# An antibody Fv against a Eubacteriales DNA-packaging protein

The target, a DNA-packaging protein from Eubacteriales (possibly a single domain of it): MSQVEDIRRALRISNDSLDDEIRDTIDAAVLDLRTAGAGRGDVDALTRMAVKLYARWQFDYRGKGEQYRQAYESLKAALSLCPEYREDDGDG

The starting Fv, with VH and VL each numbered sequentially: VH: EVQLEESGPELVKPGASVKISCKASGYTDDDFLYNWLRQKPGQGLEWIGWVLFMFPSLNEKFKDKATLTADTSSSIVYMHLSSLTSDDNAVYFCTRDDEELDGEYWGEGTLLTVSS VL: DILMTQTPLSLPVSLGDQASISCRSSQSLLNSNGNHNLEWYLQKPGQSPTLLIYKASNRASGVPDRFSGSGSGTDFTLKISRVEAEDLGVYYCFQGATPPNTFGAGTKLEVK

Predicted complex (target, then binder):
């Protein structure tokens, strides 16, 4: 199952009409994680969780986007402190 | 179908602590929002906090009373209540978003009775 | 804290009547996405509450279409077009927009 398909299901979207927006959202989440120094853990369970939380925040899933934002920010912060997820910004 | 199983009724002495559990039956992911609420006898509903993934957010009113945690591998969330008094007598509910439908699951409630 | 004021607190009806319950918040519930994080719950006697409406106007799955939610900003309404016996109980509005999340005091829908 593609990540776009996973996120579509997580948002309860029944067709592919928003797949381009979903893909852009996934790319934005990955970029945001990388910018925070948490981009080295790509395509693992915690990174996939972070993208899902981000998407639910951005789409205001069930009106609870603020709760998903807080969880996303907490996970991003935790990952940025984890050596295996830290991305060097040129000097370490 | 997912059901939320709360731990059974608790009868405790003043000053004790309890840990109430809420387990989602069936297969589910660990990325859903759980809420904890309480309802004192003859009164309305009061929000205690939520847990999303492993991250809690607690109503400031309960910061010295309650601690919310999760075991994401087992799909169980916990609420630890400390320094209990008769003011804590209530039914405690857990809830979770329904991943398959536009809905919510509710536990049956955990009756807490603090006896003198 | 956001105060949620429900009116009426008690609503006696005959079965088949239309019922209308008001919920007013002390602050706007509009979020940055243009939605209102306002929910309606029904608690039947001796049972856990169940979700009826989320985002002010969206019916939860399995909720009959005789239930409808409306409103914006600070003023919200739950309407039941034809009350059935299974609809009796206490109705609560809830905001999840601003911590701490808060409930209204409840409206008891009961037979005259």
């Amino acid at each position: 199952m593609s990540q776009v398909e996973d996120i579509r299901r997580a948002l309860r979207i029944s067709n592919d009409s928003l797949d381009d927006e979903i893909r852009d959202t996934i790319d934005a989440a990955v970029l945001d994680l990388r910018t925070a120094g948490a981009g080295r853990g790509d395509v693992d369970a915690l990174t996939r969780m972070a993208v899902k939380l981000y998407a639910r925040w951005q789409f205001d899933y069930r009106g609870k986007g603020e709760q998903y934002r807080q969880a996303y920010e907490s996970l991003k912060a935790a990952l940025s402190l984890c050596p295996e997820y830290r991305e060097d910004d040129g000097d370490g | 179908e997912v059901q939320l199983e709360e731990s059974g009724p608790e009868l405790v002495k003043p000053g004790a602590s309890v840990k109430i559990s809420c387990k989602a039956s069936g297969y589910t992911d660990d990325d859903f929002l759980y809420n904890w609420l309480r309802q004192k006898p003859g009164q309305g509903l009061e929000w205690i906090g939520w847990v999303l993934f492993m991250f809690p957010s607690l109503n400031e009113k309960f910061k010295d009373k309650a601690t919310l945690t999760a075991d994401t591998s087992s799909s169980i969330v916990y609420m630890h209540l400390s320094s209990l008094t008769s003011d804590d007598n209530a039914v405690y509910f857990c809830t979770r978003d329904d991943e398959e439908l536009d809905g919510e699951y509710w536990g049956e409630g955990t009756l807490l009775t603090v006896s003198s | 804290d956001i105060l949620m004021t429900q009116t009426p607190l008690s609503l006696p009806v005959s079965l088949g009547d239309q019922a209308s319950i008001s919920c007013r918040s002390s602050q706007s519930l509009l979020n940055s996405n243009g939605n209102h994080n306002l929910e309606w719950y029904l608690q039947k006697p001796g049972q856990s509450p169940t979700l009826l409406i989320y985002k002010a106007s969206n019916r939860a799955s399995g909720v009959p279409d005789r239930f409808s939610g409306s409103g914006s900003g600070t003023d919200f309404t739950l309407k039941i077009s034809r009350v059935e016996a299974e609809d009796l109980g206490v109705y609560y509005c809830f905001q999840g927009a601003t911590p701490p999340n808060t409930f209204g005091a409840g409206t008891k829908l009961e037979v005259k």

All structures here are computed, and every verdict on binding comes from prediction rather than measurement.

## Mutant 1: VH D29E, L52V, F55L, D102E

This mutant is a poorer predicted binder than the starting design, the first template. Both CDR-H2 side chains shrink: VH Val52 loses leucine's contact with target Tyr68, and VH Leu55 keeps target Leu75 but no longer reaches Ser74. The glutamates lose the aspartates' marginal contacts. Thinner packing is a plausible cause, though no mutation is isolated.

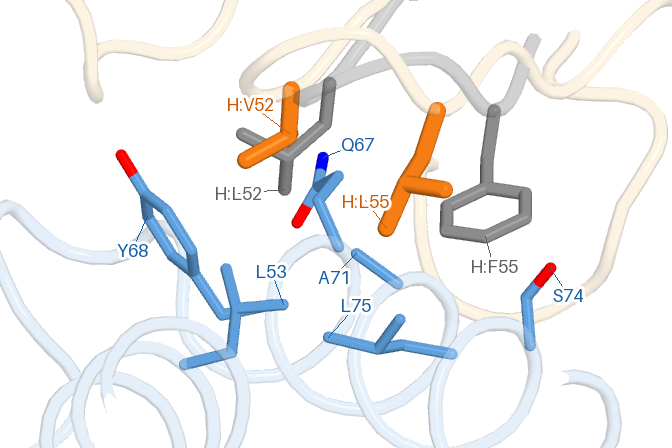
VH L52V and F55L near target Tyr68, Ala71, Ser74 and Leu75, with old side chains gray, new ones orange and target residues blue. These views use one predicted model apiece and draw its polar contacts as dashes; a bond that most other predictions lack is treated as absent in the text.

## Mutant 2: VH L52V, VL Y54K

The pair underperforms in silico. VH Val52 keeps target Tyr68 and Ala71 this time, exchanging Leu53 for Gln67. In the VL framework, Tyr54 lies against target Arg62, whereas lysine brings a like charge close to it. Repulsion may contribute alongside the smaller valine.

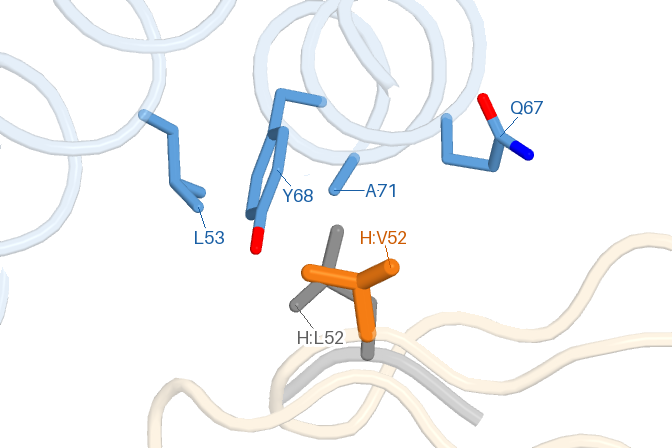
VH L52V with target Leu53, Gln67, Tyr68 and Ala71.

## Mutant 3: VH E100R

By the model, this mutant is less likely to bind. VH Glu100 in CDR-H3 has a backbone hydrogen bond with target Arg12; arginine loses it and only grazes target Arg62. That bond may matter in this template's loop arrangement.

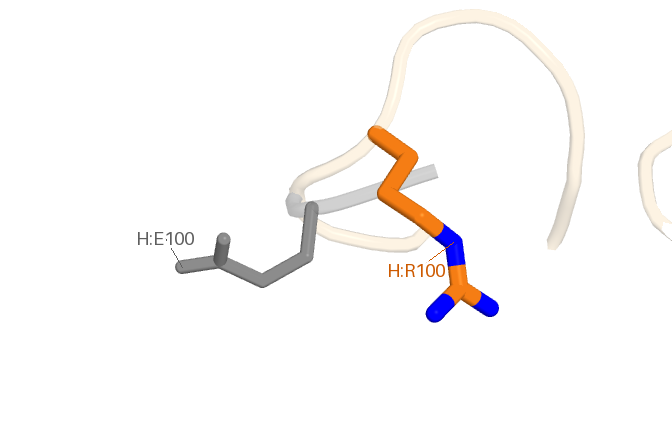
VH E100R, with the old binder laid onto the new pose and no target residue near enough to draw.

## Mutant 4: VH S57L, E100L, L101E, VL H36N

The result is a predicted loss. VH Leu100 gives up the backbone bond with target Arg12, while VH Glu101 gains one with target Arg62. VH Leu57 and VL Asn36 add no firm contact. Backbone bonds also vanish between VH Asp31 and target Arg56 and between VL Gly96 and target Gln67, so the losses may outweigh the gain.

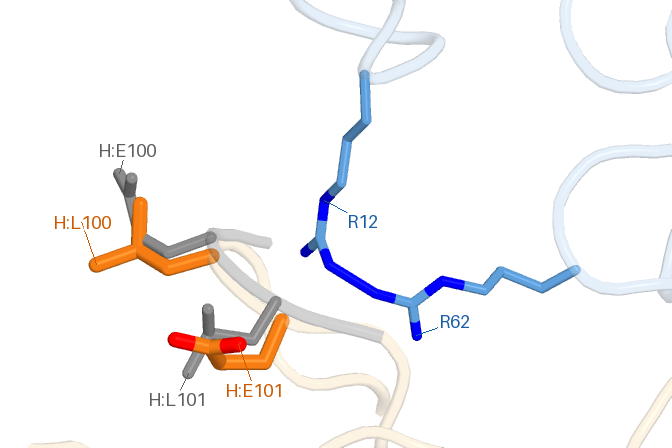
VH L101E and E100L with target Arg12 and Arg62.

## Mutant 5: VH F55G

The modelled interface deteriorates. The ring of VH Phe55 covers target Ser74 and Leu75, while glycine only brushes Ser74. VH Met54 moves against Leu75, apparently without compensating. This helical surface seems to favor a large hydrophobic partner.

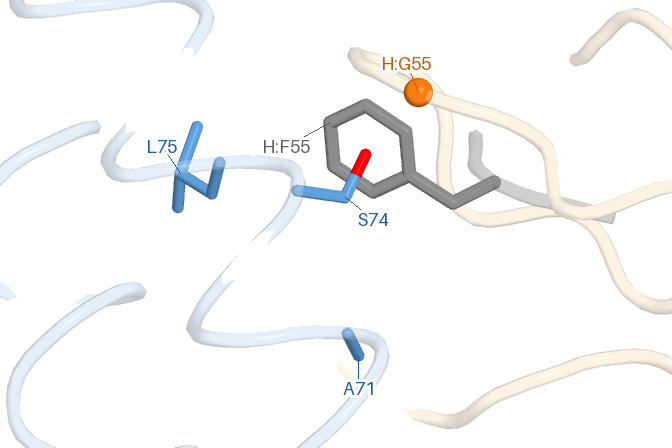
VH F55G with target Ala71, Ser74 and Leu75.

## Mutant 6: VH S57L, L101F

This combination is a poorer predicted binder. VH Leu57, like serine, scarcely reaches target Gln70, and VH Phe101 gains a backbone bond with target Arg62 that needs no aromatic ring. Meanwhile VL Tyr54 leaves Arg62, and VL Gly96 loses its bond to target Gln67. The added bulk appears to buy little packing.

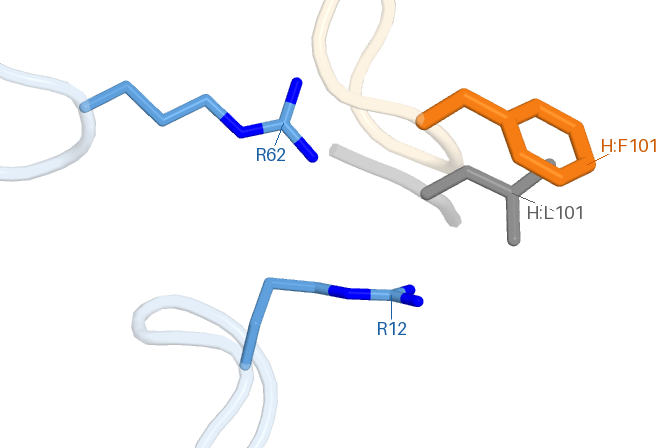
VH L101F with target Arg12 and Arg62.

## Mutant 7: VH L52D, VL N35K

A large predicted loss follows. The pose shifts, and VH Asp52 forms a salt bridge with target Arg56 and a hydrogen bond with Tyr68, abandoning leucine's contacts with Leu53 and Ala71. In CDR-L1, VL Lys35 loses asparagine's hydrogen bond to target Asp60. Placing charge at a hydrophobic site and breaking that bond could both be costly.

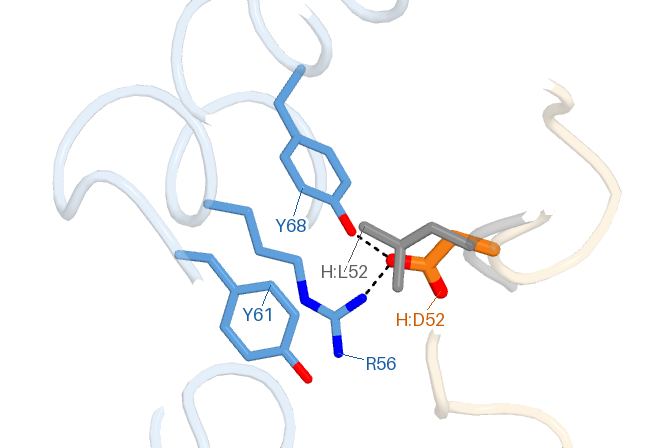
VH L52D with target Arg56, Tyr61 and Tyr68, the old binder laid onto the new pose.

## Mutant 8: VH L52I

The modelled interface improves, and this mutant becomes the template. VH Ile52 retains target Tyr68 and Ala71 and trades Leu53 for Gln67. Target Tyr68 gains hydrogen bonds with VH Asp97 and the backbone of VH Leu33, while VH Phe32 meets target Tyr61. Valine reaches the same residues as isoleucine in mutant 2, so the advantage may lie in combining branching near the backbone with leucine's volume.

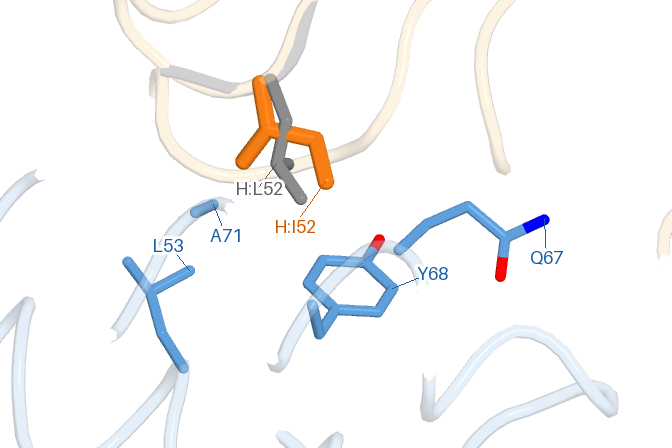
VH L52I with target Leu53, Gln67, Tyr68 and Ala71.

## Mutant 9: VH S57N, L101I, VL N33K, N101Y

This set outperforms the template in silico and is carried forward whole. VH Asn57 hydrogen-bonds to target Gln70, which serine hardly reaches. VL Lys33 keeps asparagine's partners, target Gln58 and Asp60, and extends along Trp57. In CDR-L3, VL Tyr101 turns a glancing contact with target Gln67 into packing and a hydrogen bond, although VL Gly96 loses its own bond there. VH Ile101 remains peripheral. Longer side chains with polar tips seem to suit these sites, but the credit cannot be divided.

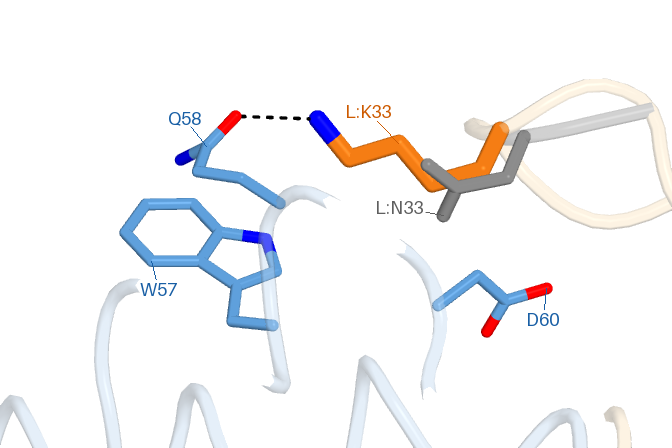
VL N33K with target Trp57, Gln58 and Asp60.

## Mutant 10: VH D98W, E99I, VL G96Y, Y101R

The model finds this mutant far less likely to bind. VH Trp98 loses aspartate's backbone bond with target Arg12, while VH Ile99 keeps its own and meets target Ala10 and Arg56. VL Tyr96 adds only glancing contacts, and VL Arg101 forfeits the hold on target Gln67. The pose shifts, and VH Asp31 loses its salt bridge to Arg56. Removing acids beside these arginines may be part of the cost.

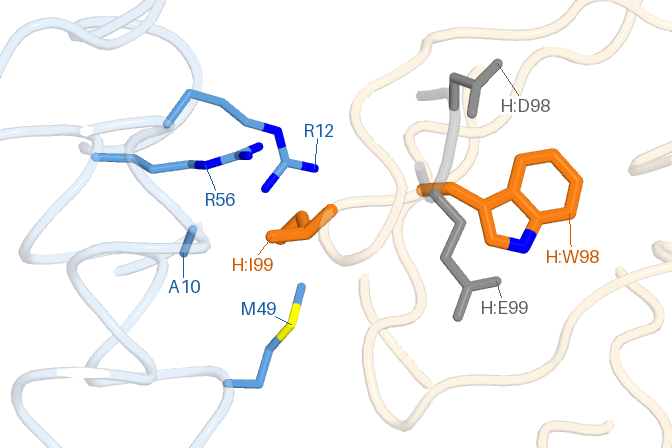
VH E99I and D98W with target Ala10, Arg12, Met49 and Arg56, the old binder laid onto the new pose.

## Mutant 11: VH F32G, E100R

The pair gives a predicted gain and forms the new template. In CDR-H1, VH Gly32 surrenders the ring's contacts with target Arg56 and Tyr61. VH Arg100 only skims target Arg12, as glutamate does in the preceding template, so unlike in mutant 3 there is no bond to lose. VH Asp31 now settles against target Lys52, VH Asp97 against target Arg62, and VH Glu99 against target Arg9. Removing the ring may give these acids room, but the contacts do not establish the cause.

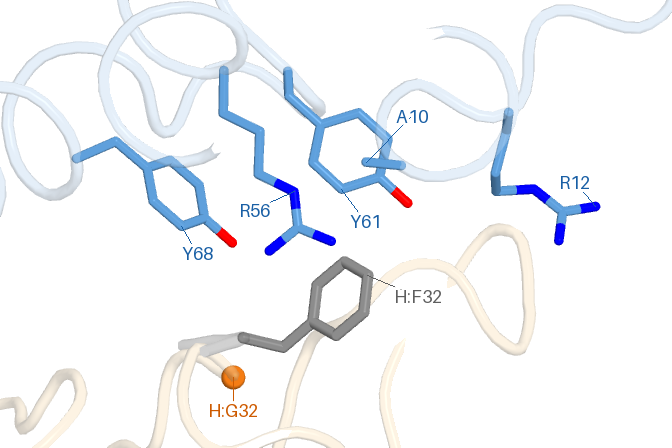
VH F32G with target Arg12, Arg56, Tyr61 and Tyr68.

## Mutant 12: VH F53Y, VL Y54I

In silico, this mutant underperforms. VH Tyr53 still rests on target Leu46 and Met49, and VL Ile54 still meets target Arg62, so the direct contacts explain little. Elsewhere, backbone bonds are lost between VH Asp31 and target Arg56 and between VH Asp98 and target Tyr61, suggesting a subtler change of fit.

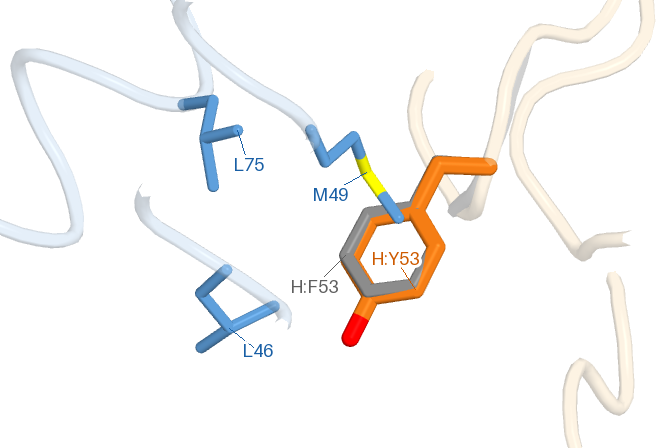
VH F53Y with target Leu46, Met49 and Leu75.

## Mutant 13: VH I52V, F55P, D102P, VL Y101I

The modelled interface deteriorates sharply. VH Val52 leaves target Gln67, Tyr68 and Ala71 for Met49. VH Pro55 replaces the ring's broad packing with a backbone bond to target Ser74, and VH Pro102 stays marginal. VL Ile101 cannot supply tyrosine's hydrogen bond to target Gln67, and VH Asp31 releases target Arg56. Several anchors probably weaken together.

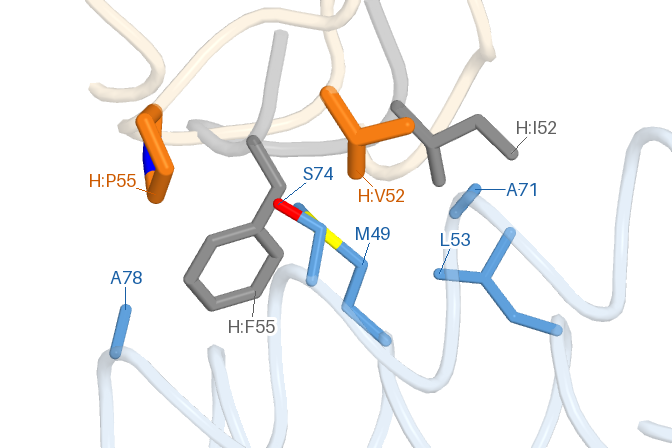
VH I52V and F55P with target Met49, Leu53, Ala71, Ser74 and Ala78, the old binder laid onto the new pose.

## Mutant 14: VH E99R, I101N, VL E39Q, Y54R

This is a much poorer predicted binder. VH Arg99 loses glutamate's salt bridge with target Arg56 and sits near target Arg12, while VL Arg54 brings positive charge near target Arg62 and Lys64. VL Gln39 reduces a salt bridge with Lys64 to a hydrogen bond. VH Asn101 gains a backbone bond with Arg62, but charge mismatch probably dominates.

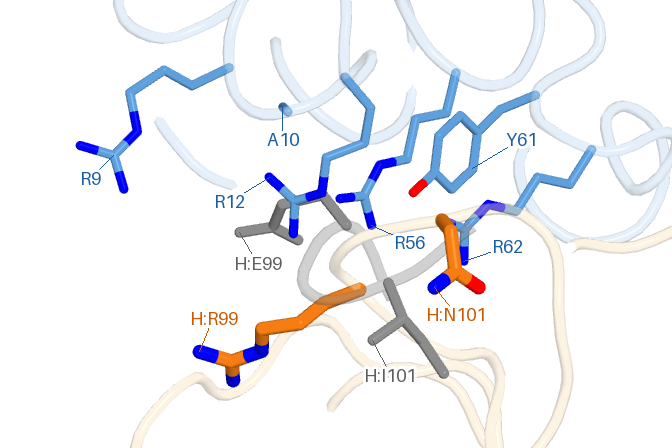
VH E99R and I101N with target Arg9, Arg12, Arg56 and Arg62.

## Mutant 15: VH N57P, VL Y101T

The predicted loss is large. VH Pro57 touches target Ser74 in place of the hydrogen bond to Gln70. The shorter VL Thr101 still touches target Gln67 but loses its hydrogen bond. The pose shifts and VH Asp31 parts from target Arg56, suggesting that the bonds to these glutamines help orient the Fv.

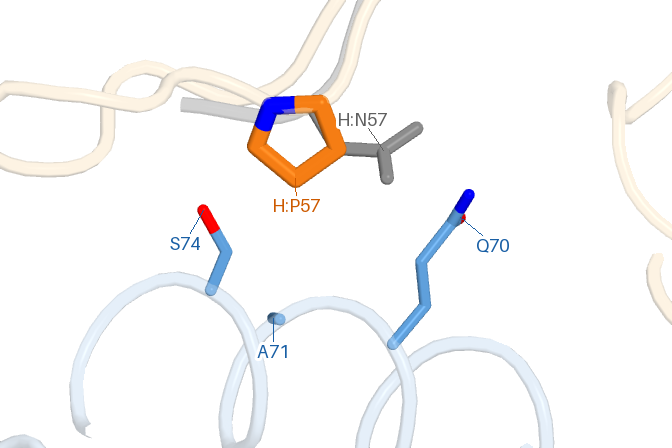
VH N57P with target Gln70, Ala71 and Ser74, the old binder laid onto the new pose.

## What the target wants

Mutant 11 is the best design overall, a far better predicted binder than the start, with a confidently modelled interface. It carries VH F32G, L52I, S57N, E100R and L101I, and VL N33K and N101Y.

Final sequence: VH: EVQLEESGPELVKPGASVKISCKASGYTDDDGLYNWLRQKPGQGLEWIGWVIFMFPNLNEKFKDKATLTADTSSSIVYMHLSSLTSDDNAVYFCTRDDERIDGEYWGEGTLLTVSS VL: DILMTQTPLSLPVSLGDQASISCRSSQSLLNSKGNHNLEWYLQKPGQSPTLLIYKASNRASGVPDRFSGSGSGTDFTLKISRVEAEDLGVYYCFQGATPPYTFGAGTKLEVK

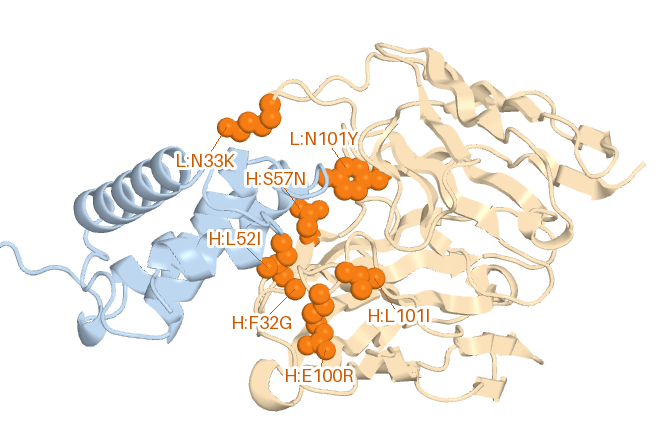
The final complex, with the target pale blue, the binder pale orange and side chains that differ from the start as orange spheres.

The predictions favor substantial hydrophobic side chains in CDR-H2: VH Ile52 against target Tyr68 and Ala71, VH Phe53 against target Leu46 and Met49, and VH Phe55 against target Ser74 and Leu75. Single mutations support the choices at 52 and 55.

They favor acids opposite the target's basic residues: VH Asp29 and Asp31 at Lys52, VH Asp31 and Glu99 at Arg56, VH Asp97 at Arg62, and VL Glu39 at Lys64. Hydrogen-bonding side chains complete the fit, with VH Asn57 at target Gln70, VL Tyr101 at target Gln67, and VL Asn31, Lys33 and Asn35 around target Gln58 and Asp60.

The predictions disfavor shrinking VH 52 or 55 and disturbing the link between VH Asp31 and target Arg56. Largely on evidence from combined mutations, they also argue against charge at VH 52, positive residues at VH 99 or VL 54, and replacing the tyrosines at VL 54 and 101.